# Substitutions in an antibody Fv against a TIGR02450 family protein

The target is a bacterial Trp-rich protein of the TIGR02450 family, possibly a single domain of it. The modelled site spans a loop near the N-terminus, several strands with neighbouring loops, and a lysine on a helix.

Target sequence: MAKKKQKFPYLVGSKWTAQQKVDGWRHFVVVNRKNEGKWLFAEMVAACDPNVRFWLNAKLLKDRSQWQAGWQSLKDLAELNELATGEY

Starting Fv: VH: EVQLVQSGAEVKKPGESLKISCKGSGYNFADYDIGWVRQMPGKGLEWMGIIFPVVSITRYSPSFQGQVTISADKSITTAYLQWSSLKASDTAMYYCARLDMNTGESYWGQGTLVTVSS VL: DIVMTQTPLSSPVTLGQPASISCRSSQSLYEDDEYNVLSWLQQRPGQPPRLLIYDASTRFSGVPDRFSGSGAGTDFTLKISRVEAEDVGVYYCMQILDLPATFGGGTKVEIK

This is the structural model for those sequences.
């Protein structure tokens, strides 16, 4: 699947859907950011389980094969993935 | 239609506690964040903090950390701002705002005037 | 914290004439080679703030096209092409790129 750059929102407070479950969850919100060197990191927290949280290099949020902006249903996620593929 | 309706004006004495509310309607409350903003008489806008209701996590401006509590109750689609002990310097208008951090759009409540005087 | 500096503090204008408000940020608000994460708010006398412009140049729903935003990086401008009586109030730039959010000091637009 060719990767298509997706809009990079206001990072903190932004909402994301994992293409593959992360620690059992797909829907995450960014609650913090930090710079380490030239890299920007986002603190991801699962929407349904606040104990599932981790720091992620924010560049990975641009990778549609791993993340989709917004909290998407599985149906909507599949449709968005088909549109991204068809744009090759 | 997105609406944020805040609780009514308050007149209080120093040392009293207060909890004001911001009720959201016309949208899925858990999908958006609520920020609180202070405006002192004749002054500009000051950011107080934000709550992410879905995870019940709050981020405060450093100036307000430890001075107020921001909370939300998803079951009644309401965010709160509260003080354990009011000071005269807390006299201000307080606004809540619904923030869409994926788009940058915002909607604002009508404000709650808090007056603290002896 | 990102410091937002607005000029002028007051902008008296003749009805029907243009107004221009400047906002400068202490750090670039340009994100991802595409976004300028800056909003403009209007506060009419006795009213709450309302959103006019987000992403530096995108008008919010219901905002008249006489309001326009421009700029990039650290320098931003709000323009009102023909000031009407209802445009009297205080205008704020705001960033939420990095918390805590911060506002400019405000610019009062008034009819002279």
């Amino acid at each position: 699947m060719a990767k298509k750059k997706q809009k990079f929102p206001y990072l903190v407070g932004s909402k994301w859907t994992a293409q593959q479950k992360v620690d059992g969850w797909r829907h995450f919100v960014v609650v913090n950011r930090k710079n380490e060197g030239k890299w920007l990191f986002a603190e991801m927290v699962a929407a349904c389980d606040p104990n599932v949280r981790f720091w992620l290099n924010a560049k990975l949020l641009k990778d549609r094969s791993q993340w989709q902006a917004g909290w998407q249903s599985l149906k909507d996620l599949a449709e968005l993935n088909e549109l991204a593929t068809g744009e090759y | 239609e997105v609406q944020l309706v805040q609780s009514g004006a308050e007149v209080k004495k120093p040392g009293e506690s207060l909890k004001i509310s911001c009720k959201g309607s016309g949208y899925n409350f858990a999908d958006y964040d609520i920020g609180w903003v202070r405006q002192m008489p004749g002054k500009g806008l000051e950011w107080m903090g934000i709550i992410f209701p879905v995870v019940s996590i709050t981020r405060y401006s450093p100036s307000f950390q430890g001075q107020v509590t921001i909370s939300a109750d998803k079951s009644i689609t309401t965010a709160y701002l509260q003080w354990s002990s009011l000071k005269a310097s807390d006299t201000a208008m307080y606004y809540c705002a619904r923030l869409d951090m994926n788009t940058g759009e915002s909607y604002w409540g009508q404000g709650t005037l808090v007056t603290v005087s002896s | 914290d990102i410091v937002m500096t607005q000029t002028p503090l007051s902008s008296p204008v003749t009805l029907g004439q243009p107004a221009s408000i400047s906002c400068r940020s202490s750090q670039s608000l340009y994100e991802d080679d595409e976004y300028n994460v800056l909003s403009w708010l209007q506060q009419r006398p006795g009213q709450p703030p309302r959103l006019l412009i987000y992403d530096a140049s995108t008008r919010f729903s219901g905002v008249p096209d006489r309001f326009s935003g421009s700029g990039a990086g650290t320098d931003f401008t709000l323009k009102i092409s023909r000031v009407e009586a209802e445009d009297v109030g205080v205008y704020y730039c705001m960033q939420i790129l990095d918390l805590p959010a911060t506002f400019g000091g405000g610019t009062k637009v008034e009819i002279k």

Binder residues carry the prefix H: or L: for the heavy or light chain, and target residues carry none. Numbering is sequential along each chain and follows no antibody scheme. Structures and outcomes are computed rather than measured, each effect coming from a comparison of predicted interfaces. Every mutant is made from, and judged against, the best design so far, called the template.

## 1. H:I57→Y and H:M101→Y

Together, H:I57→Y and H:M101→Y are predicted to weaken the interaction. In the template, H:I57 in CDR-H2 rests against V31 and V45, while H:M101 in CDR-H3 lies across Y10, V12 and G13. The mutant cannot be placed reliably on the target, so contacts offer no explanation and neither tyrosine can be singled out. The starting design remains the template.

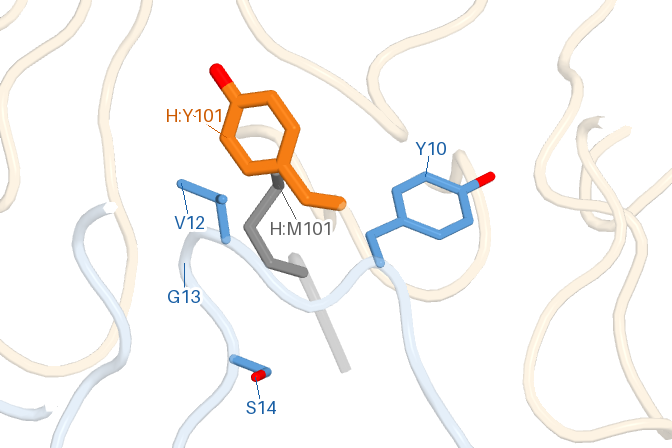
H:M101→Y near Y10, V12, G13 and S14, overlaid on the template's pose, with the old side chain gray, the new one orange and target residues blue. The close-ups each come from a single predicted structure, whose polar contacts are dashed; the text goes by what most predictions agree on, which may be fewer bonds.

## 2. L:T58→D

The model suggests that L:T58→D leaves affinity higher than before. Neither side chain at this CDR-L2 position makes a persistent target contact here. Nearby, however, L:D55 gains a salt bridge with K7 and a backbone hydrogen bond to Y10, and the H:T103 backbone bonds to K7. The benefit may be indirect, with added negative charge suiting the lysine-rich N-terminus. This mutant becomes the template.

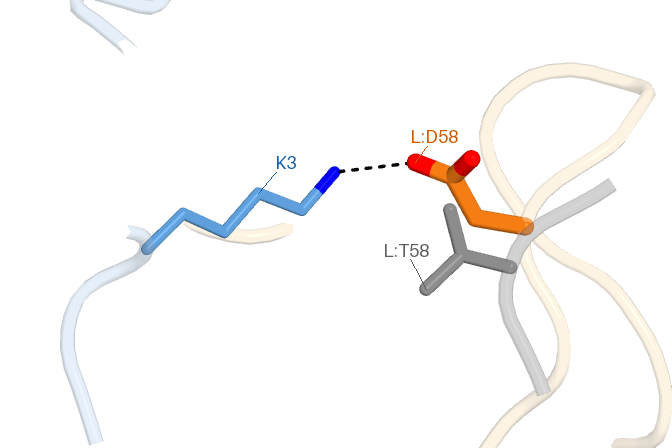
L:T58→D, shown with target residue K3.

## 3. H:M101→I and L:D55→S

Compared with the template, the binder carrying H:M101→I and L:D55→S shows a large loss of predicted affinity. Both original residues pack against Y10 and hydrogen-bond to it, and L:D55 also pairs with K7. Serine cannot supply that charge, and branched isoleucine may fit poorly where methionine lay. The mutant's pose is too uncertain to confirm either idea, and the pair is dropped.

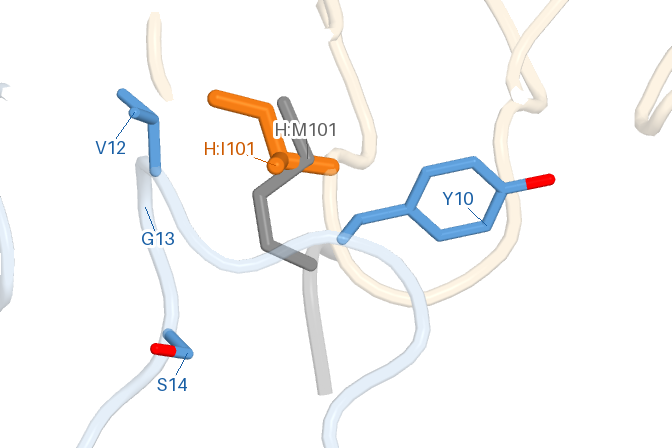
H:M101→I beside target residues Y10, V12, G13 and S14.

## 4. L:Y35→L and L:L97→K

Within the binder, L:Y35→L and L:L97→K jointly increase computed affinity. In CDR-L1, L:Y35 touches K7, F8 and Y10 and hydrogen-bonds to that loop's backbone, whereas leucine retains only the Y10 packing. In CDR-L3, lysine preserves the packing and backbone hydrogen bond to R33 but brings two positive charges close together.

These local changes do not explain the gain, although new packing of H:F52 on V12 and H:N102 on S14 may contribute. Both substitutions are carried forward.

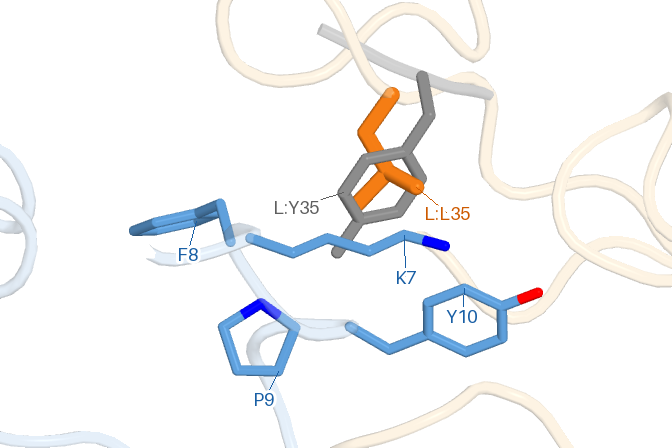
L:Y35→L beside target residues K7, F8, P9 and Y10.

## 5. H:N102→F

H:N102→F is expected to weaken the complex greatly. The CDR-H3 asparagine fits against P9, S14 and K15 and hydrogen-bonds to the K15 backbone. Phenylalanine keeps only the P9 contact, and the salt bridge from H:D33 to K15 also disappears. A small polar group probably suits this exposed backbone better than a ring that cannot bond to it. The template is unchanged.

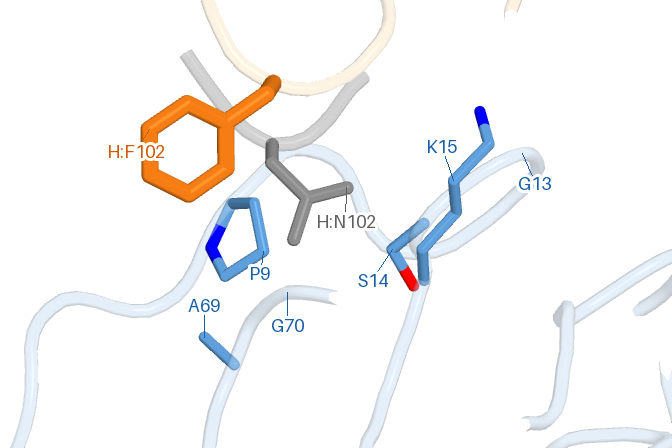
H:N102→F among target residues P9, S14, K15, A69 and G70.

## 6. H:A30→T and H:F52→D

In the mutant with H:A30→T and H:F52→D, the modelled interaction is weakened. Position H:30 in CDR-H1 only grazes the target with either residue. In CDR-H2, H:F52 covers V12, G13 and V31, and aspartate exchanges this packing for a salt bridge with K15. The charge pair may not repay the lost nonpolar cover, though the two substitutions are not separated. Neither is kept.

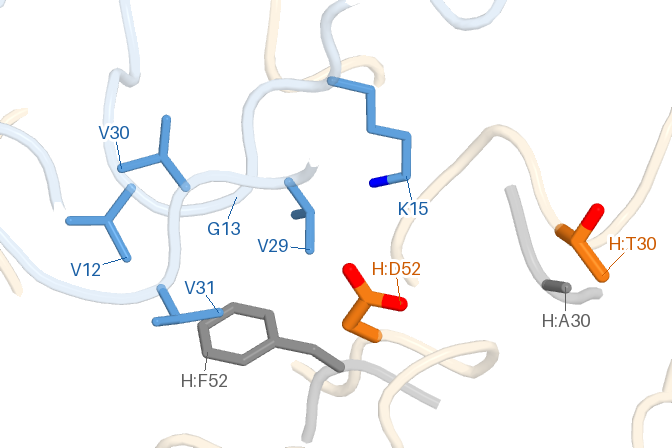
H:F52→D and H:A30→T, with target residues V12, G13, K15 and V31.

## 7. H:D33→Q and H:N102→Y

The predicted effect of H:D33→Q with H:N102→Y is a weaker interaction. Glutamine removes the CDR-H1 salt bridge with K15 and merely brushes G13. Tyrosine, like phenylalanine before it, contacts only P9 and loses the bond to the K15 backbone. H:D31 takes over the pairing with K15, which may compensate in part, but the template stands.

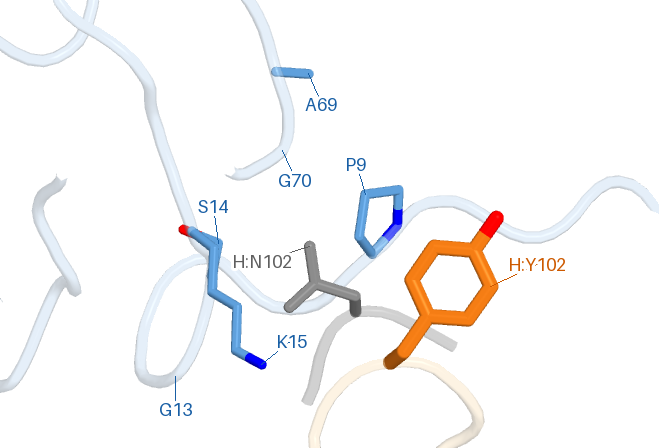
H:N102→Y near target residues P9, G13, S14 and K15.

## 8. H:G104→L

According to the model, H:G104→L leaves affinity much lower than before. This CDR-H3 glycine scarcely reaches Y10, whereas leucine packs against it. Meanwhile, H:D33 loses its salt bridge with K15. One reading is that accommodating a branched, nonpolar side chain disturbs polar contacts elsewhere, so that added packing brings a net cost. The substitution is discarded.

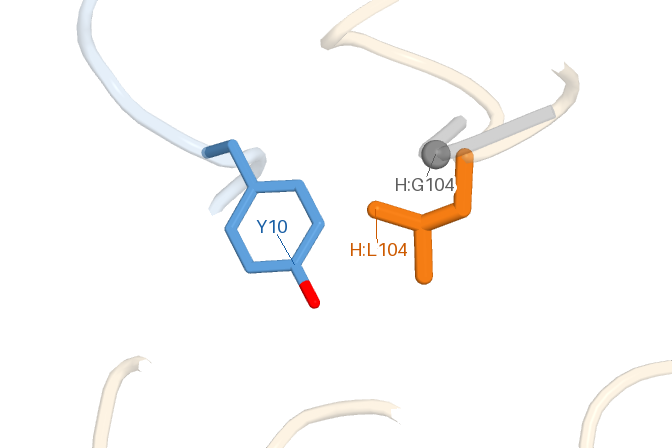
H:G104→L next to target residue Y10.

## 9. H:M101→V

Relative to the template, the binder carrying H:M101→V shows a loss of predicted affinity. Valine preserves the main-chain hydrogen bond with Y10 and the packing on Y10 and G13, but not the V12 contact. The links from H:D33 to K15 and from H:R59 to N32 also go. Flexible, unbranched methionine may follow this surface more easily, and it stays.

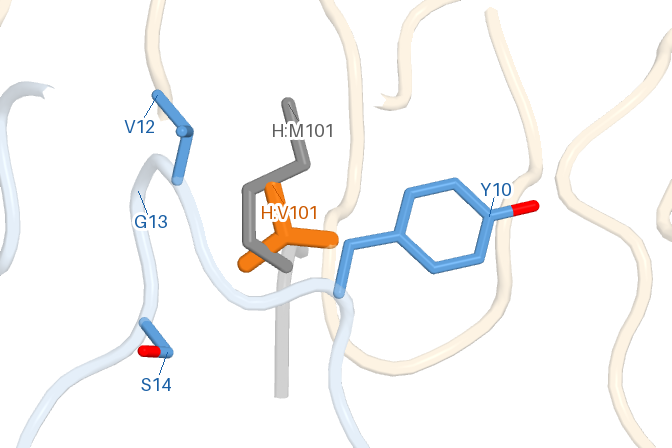
H:M101→V against target residues Y10, V12, G13 and S14.

## 10. H:V55→P and L:L35→F

Introducing H:V55→P and L:L35→F sharply decreases computed affinity. H:V55 in CDR-H2 sits on a hydrophobic patch of V29, V45, A47 and P50, of which proline reaches only V29 and A47. At L:35, phenylalanine contacts K7, F8 and P9 in place of Y10. Either the reduced cover by rigid proline or the relocated light-chain packing could be responsible. Both substitutions are set aside.

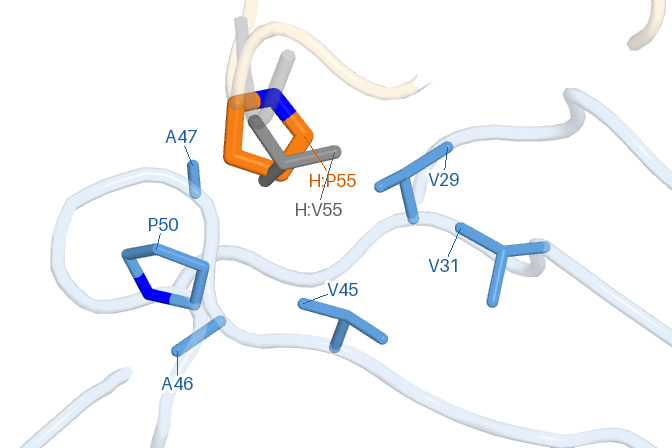
H:V55→P over target residues V29, V45, A47 and P50.

## 11. L:D32→N

L:D32→N is expected to strengthen the complex. The CDR-L1 aspartate touches F8 and forms a salt bridge with the helical K62. Asparagine keeps the F8 contact, and both packs against K62 and hydrogen-bonds to it. Because its neighbours L:E31, L:D33 and L:E34 are acidic, a neutral amide may ease repulsion within the loop while still engaging the lysine. This mutant is the new template.

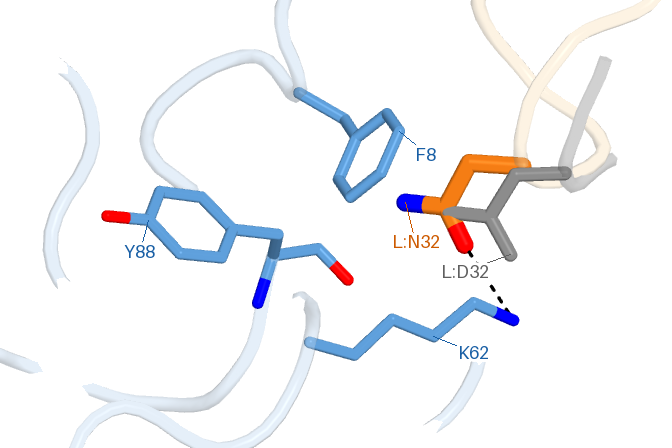
L:D32→N with target residues F8, K62 and Y88.

## 12. L:E31→M

In the L:E31→M mutant, the predicted interaction is greatly weakened. Both side chains contact F8, but only glutamate forms a salt bridge with R33. Some CDR-H2 packing on V45, A47 and P50 is lost as well. Unlike the charge at L:32, this one appears important, perhaps because it offsets the closeness of L:K97 to R33. Glutamate is retained.

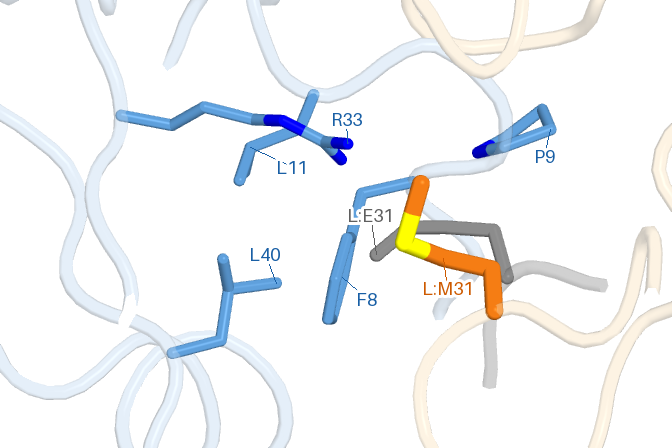
L:E31→M near target residues F8, L11, R33 and L40.

## 13. H:M101→F and L:L99→P

Combining H:M101→F with L:L99→P is predicted to weaken the interaction severely. Phenylalanine still covers Y10, V12 and G13, but the main-chain hydrogen bond with Y10 is absent. In CDR-L3, proline touches V12 as leucine does. Ring bulk or a constrained backbone could impair the fit, and this pair cannot distinguish between them. Neither enters the template.

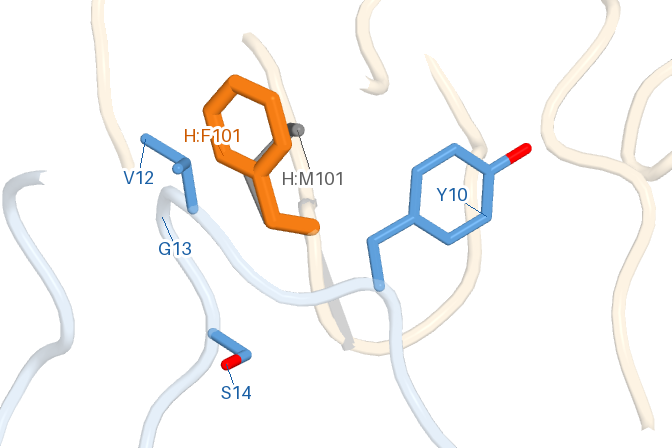
H:M101→F alongside target residues Y10, V12, G13 and S14.

## 14. H:V55→I and L:K97→L

The model suggests that H:V55→I with L:K97→L leaves affinity far lower than before. Isoleucine keeps V29, V45 and A47 but loses P50. Restoring leucine at L:97 maintains the R33 contacts and removes the like-charge pairing. Elsewhere, Y10 loses its packing with L:L35 and its bond to the L:D55 backbone. The modest changes at the substituted positions do not readily explain so large a loss, and the template stands.

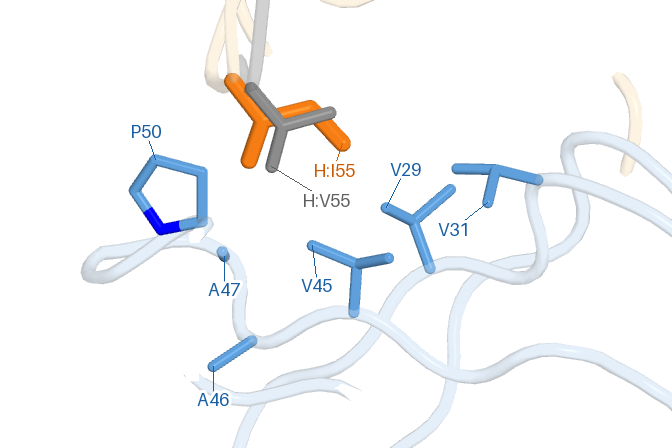
H:V55→I over target residues V29, V45, A47 and P50.

## 15. H:D31→L

Compared with the template, the binder carrying H:D31→L shows essentially no change in predicted affinity. This CDR-H1 aspartate lies against W71, and leucine keeps that contact while also reaching L77. The position seems to tolerate either chemistry, with no evident reward for the extra nonpolar contact. The template keeps aspartate.

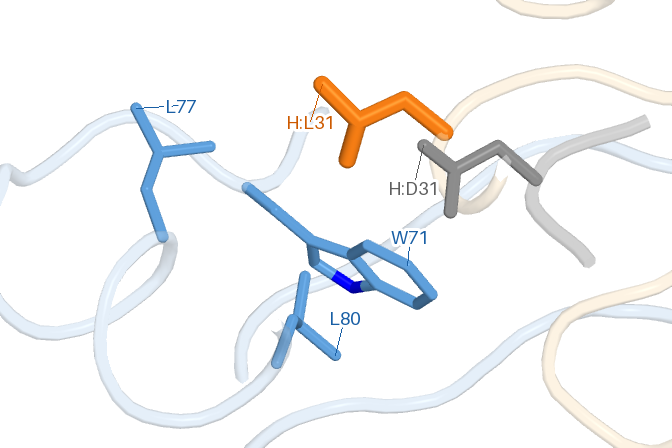
H:D31→L beside target residues W71, L77 and L80.

## 16. H:N102→F and L:L35→F

Within the binder, H:N102→F and L:L35→F together greatly decrease modelled affinity. H:F102 touches F8 and S14 but lacks asparagine's bond to the K15 backbone. L:F35 again trades Y10 for K7, F8 and P9. Since H:N102→F alone is very costly in mutant 5, it may suffice here, leaving the effect of L:F35 unresolved. Neither is adopted.

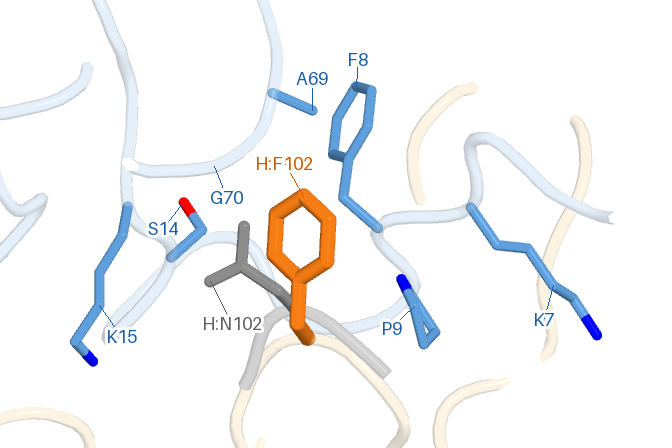
H:N102→F among target residues F8, P9, S14 and K15.

## 17. H:G104→H and L:D33→E

H:G104→H with L:D33→E is expected to strengthen the complex. Where glycine hardly meets the target, histidine packs against K7, P9 and Y10 and hydrogen-bonds to the F8 backbone. Leucine's side chain cannot make that bond, which may explain the contrast with mutant 8.

In CDR-L1, L:D33 has no lasting contact, whereas glutamate, one methylene longer, forms a salt bridge with K62. Either substitution or both could supply the gain, which comes despite H:M101 losing contact with V12. Both pass into the template.

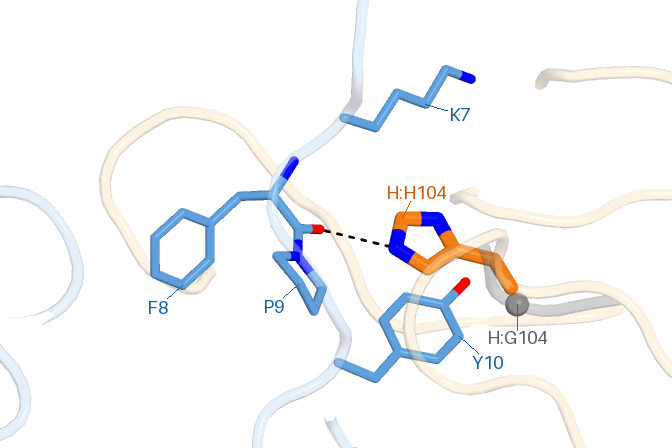
H:G104→H against target residues K7, F8, P9 and Y10.

## 18. H:M101→F

In the H:M101→F mutant, the computed interaction is greatly weakened. Methionine now lies on Y10, G13 and S14, while phenylalanine lies on Y10, V12 and G13, and both make the main-chain bond with Y10. That tyrosine loses a bond to the L:D55 backbone but gains one from H:H104. These exchanges do not account for the size of the loss, although a rigid ring may fit less well than a flexible chain. Methionine stays.

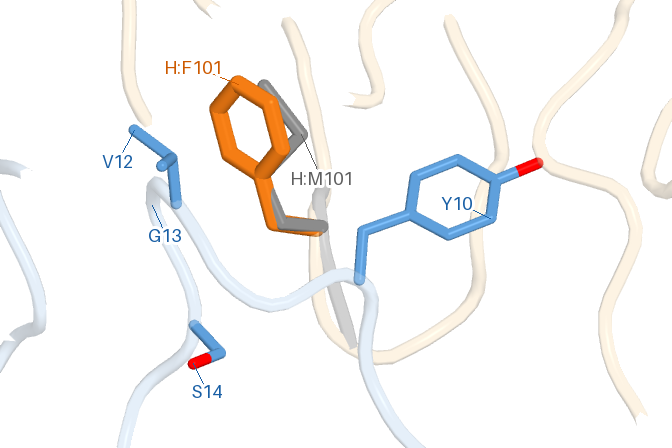
H:M101→F with target residues Y10, V12, G13 and S14.

## The final design and the target's preferences

Mutant 17 is the best of the series, with a confidently modelled interface and far stronger predicted binding than the start. It carries H:G104→H, L:D32→N, L:D33→E, L:Y35→L, L:T58→D and L:L97→K.

Final Fv: VH: EVQLVQSGAEVKKPGESLKISCKGSGYNFADYDIGWVRQMPGKGLEWMGIIFPVVSITRYSPSFQGQVTISADKSITTAYLQWSSLKASDTAMYYCARLDMNTHESYWGQGTLVTVSS VL: DIVMTQTPLSSPVTLGQPASISCRSSQSLYENEELNVLSWLQQRPGQPPRLLIYDASDRFSGVPDRFSGSGAGTDFTLKISRVEAEDVGVYYCMQIKDLPATFGGGTKVEIK

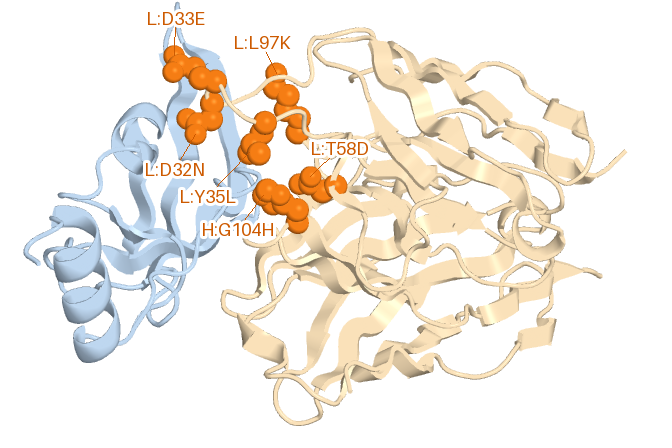
The final complex, with the target pale blue, the binder pale orange and side chains that differ from the start as orange spheres.

The predictions favor a CDR-H3 that follows the target from K7 to K15 and hydrogen-bonds to its backbone. This means flexible methionine at H:101, small polar asparagine at H:102 and, at least alongside L:E33, histidine at H:104. In CDR-H2 they favor nonpolar cover of the patch around V29, V31, V45 and A47, supplied by H:F52, H:V54, H:V55 and H:I57, although the substitutions probing it all come in pairs.

Around this core, the favored design sets acidic side chains against the target's basic ones: H:D33 with K15, L:E31 with R33, L:E33 with K62, and both L:D55 and L:D58 with K7. Placement matters, since neutral asparagine is preferred at L:32, and L:K97 is accepted beside R33 when introduced with L:L35.

The predictions argue against aromatic or branched residues at H:101, aromatic rings at H:102, leucine at H:104 and loss of the acid at L:31. Extra hydrophobic contact alone is not expected to improve binding, particularly when it costs a salt bridge or a hydrogen bond to the target's backbone.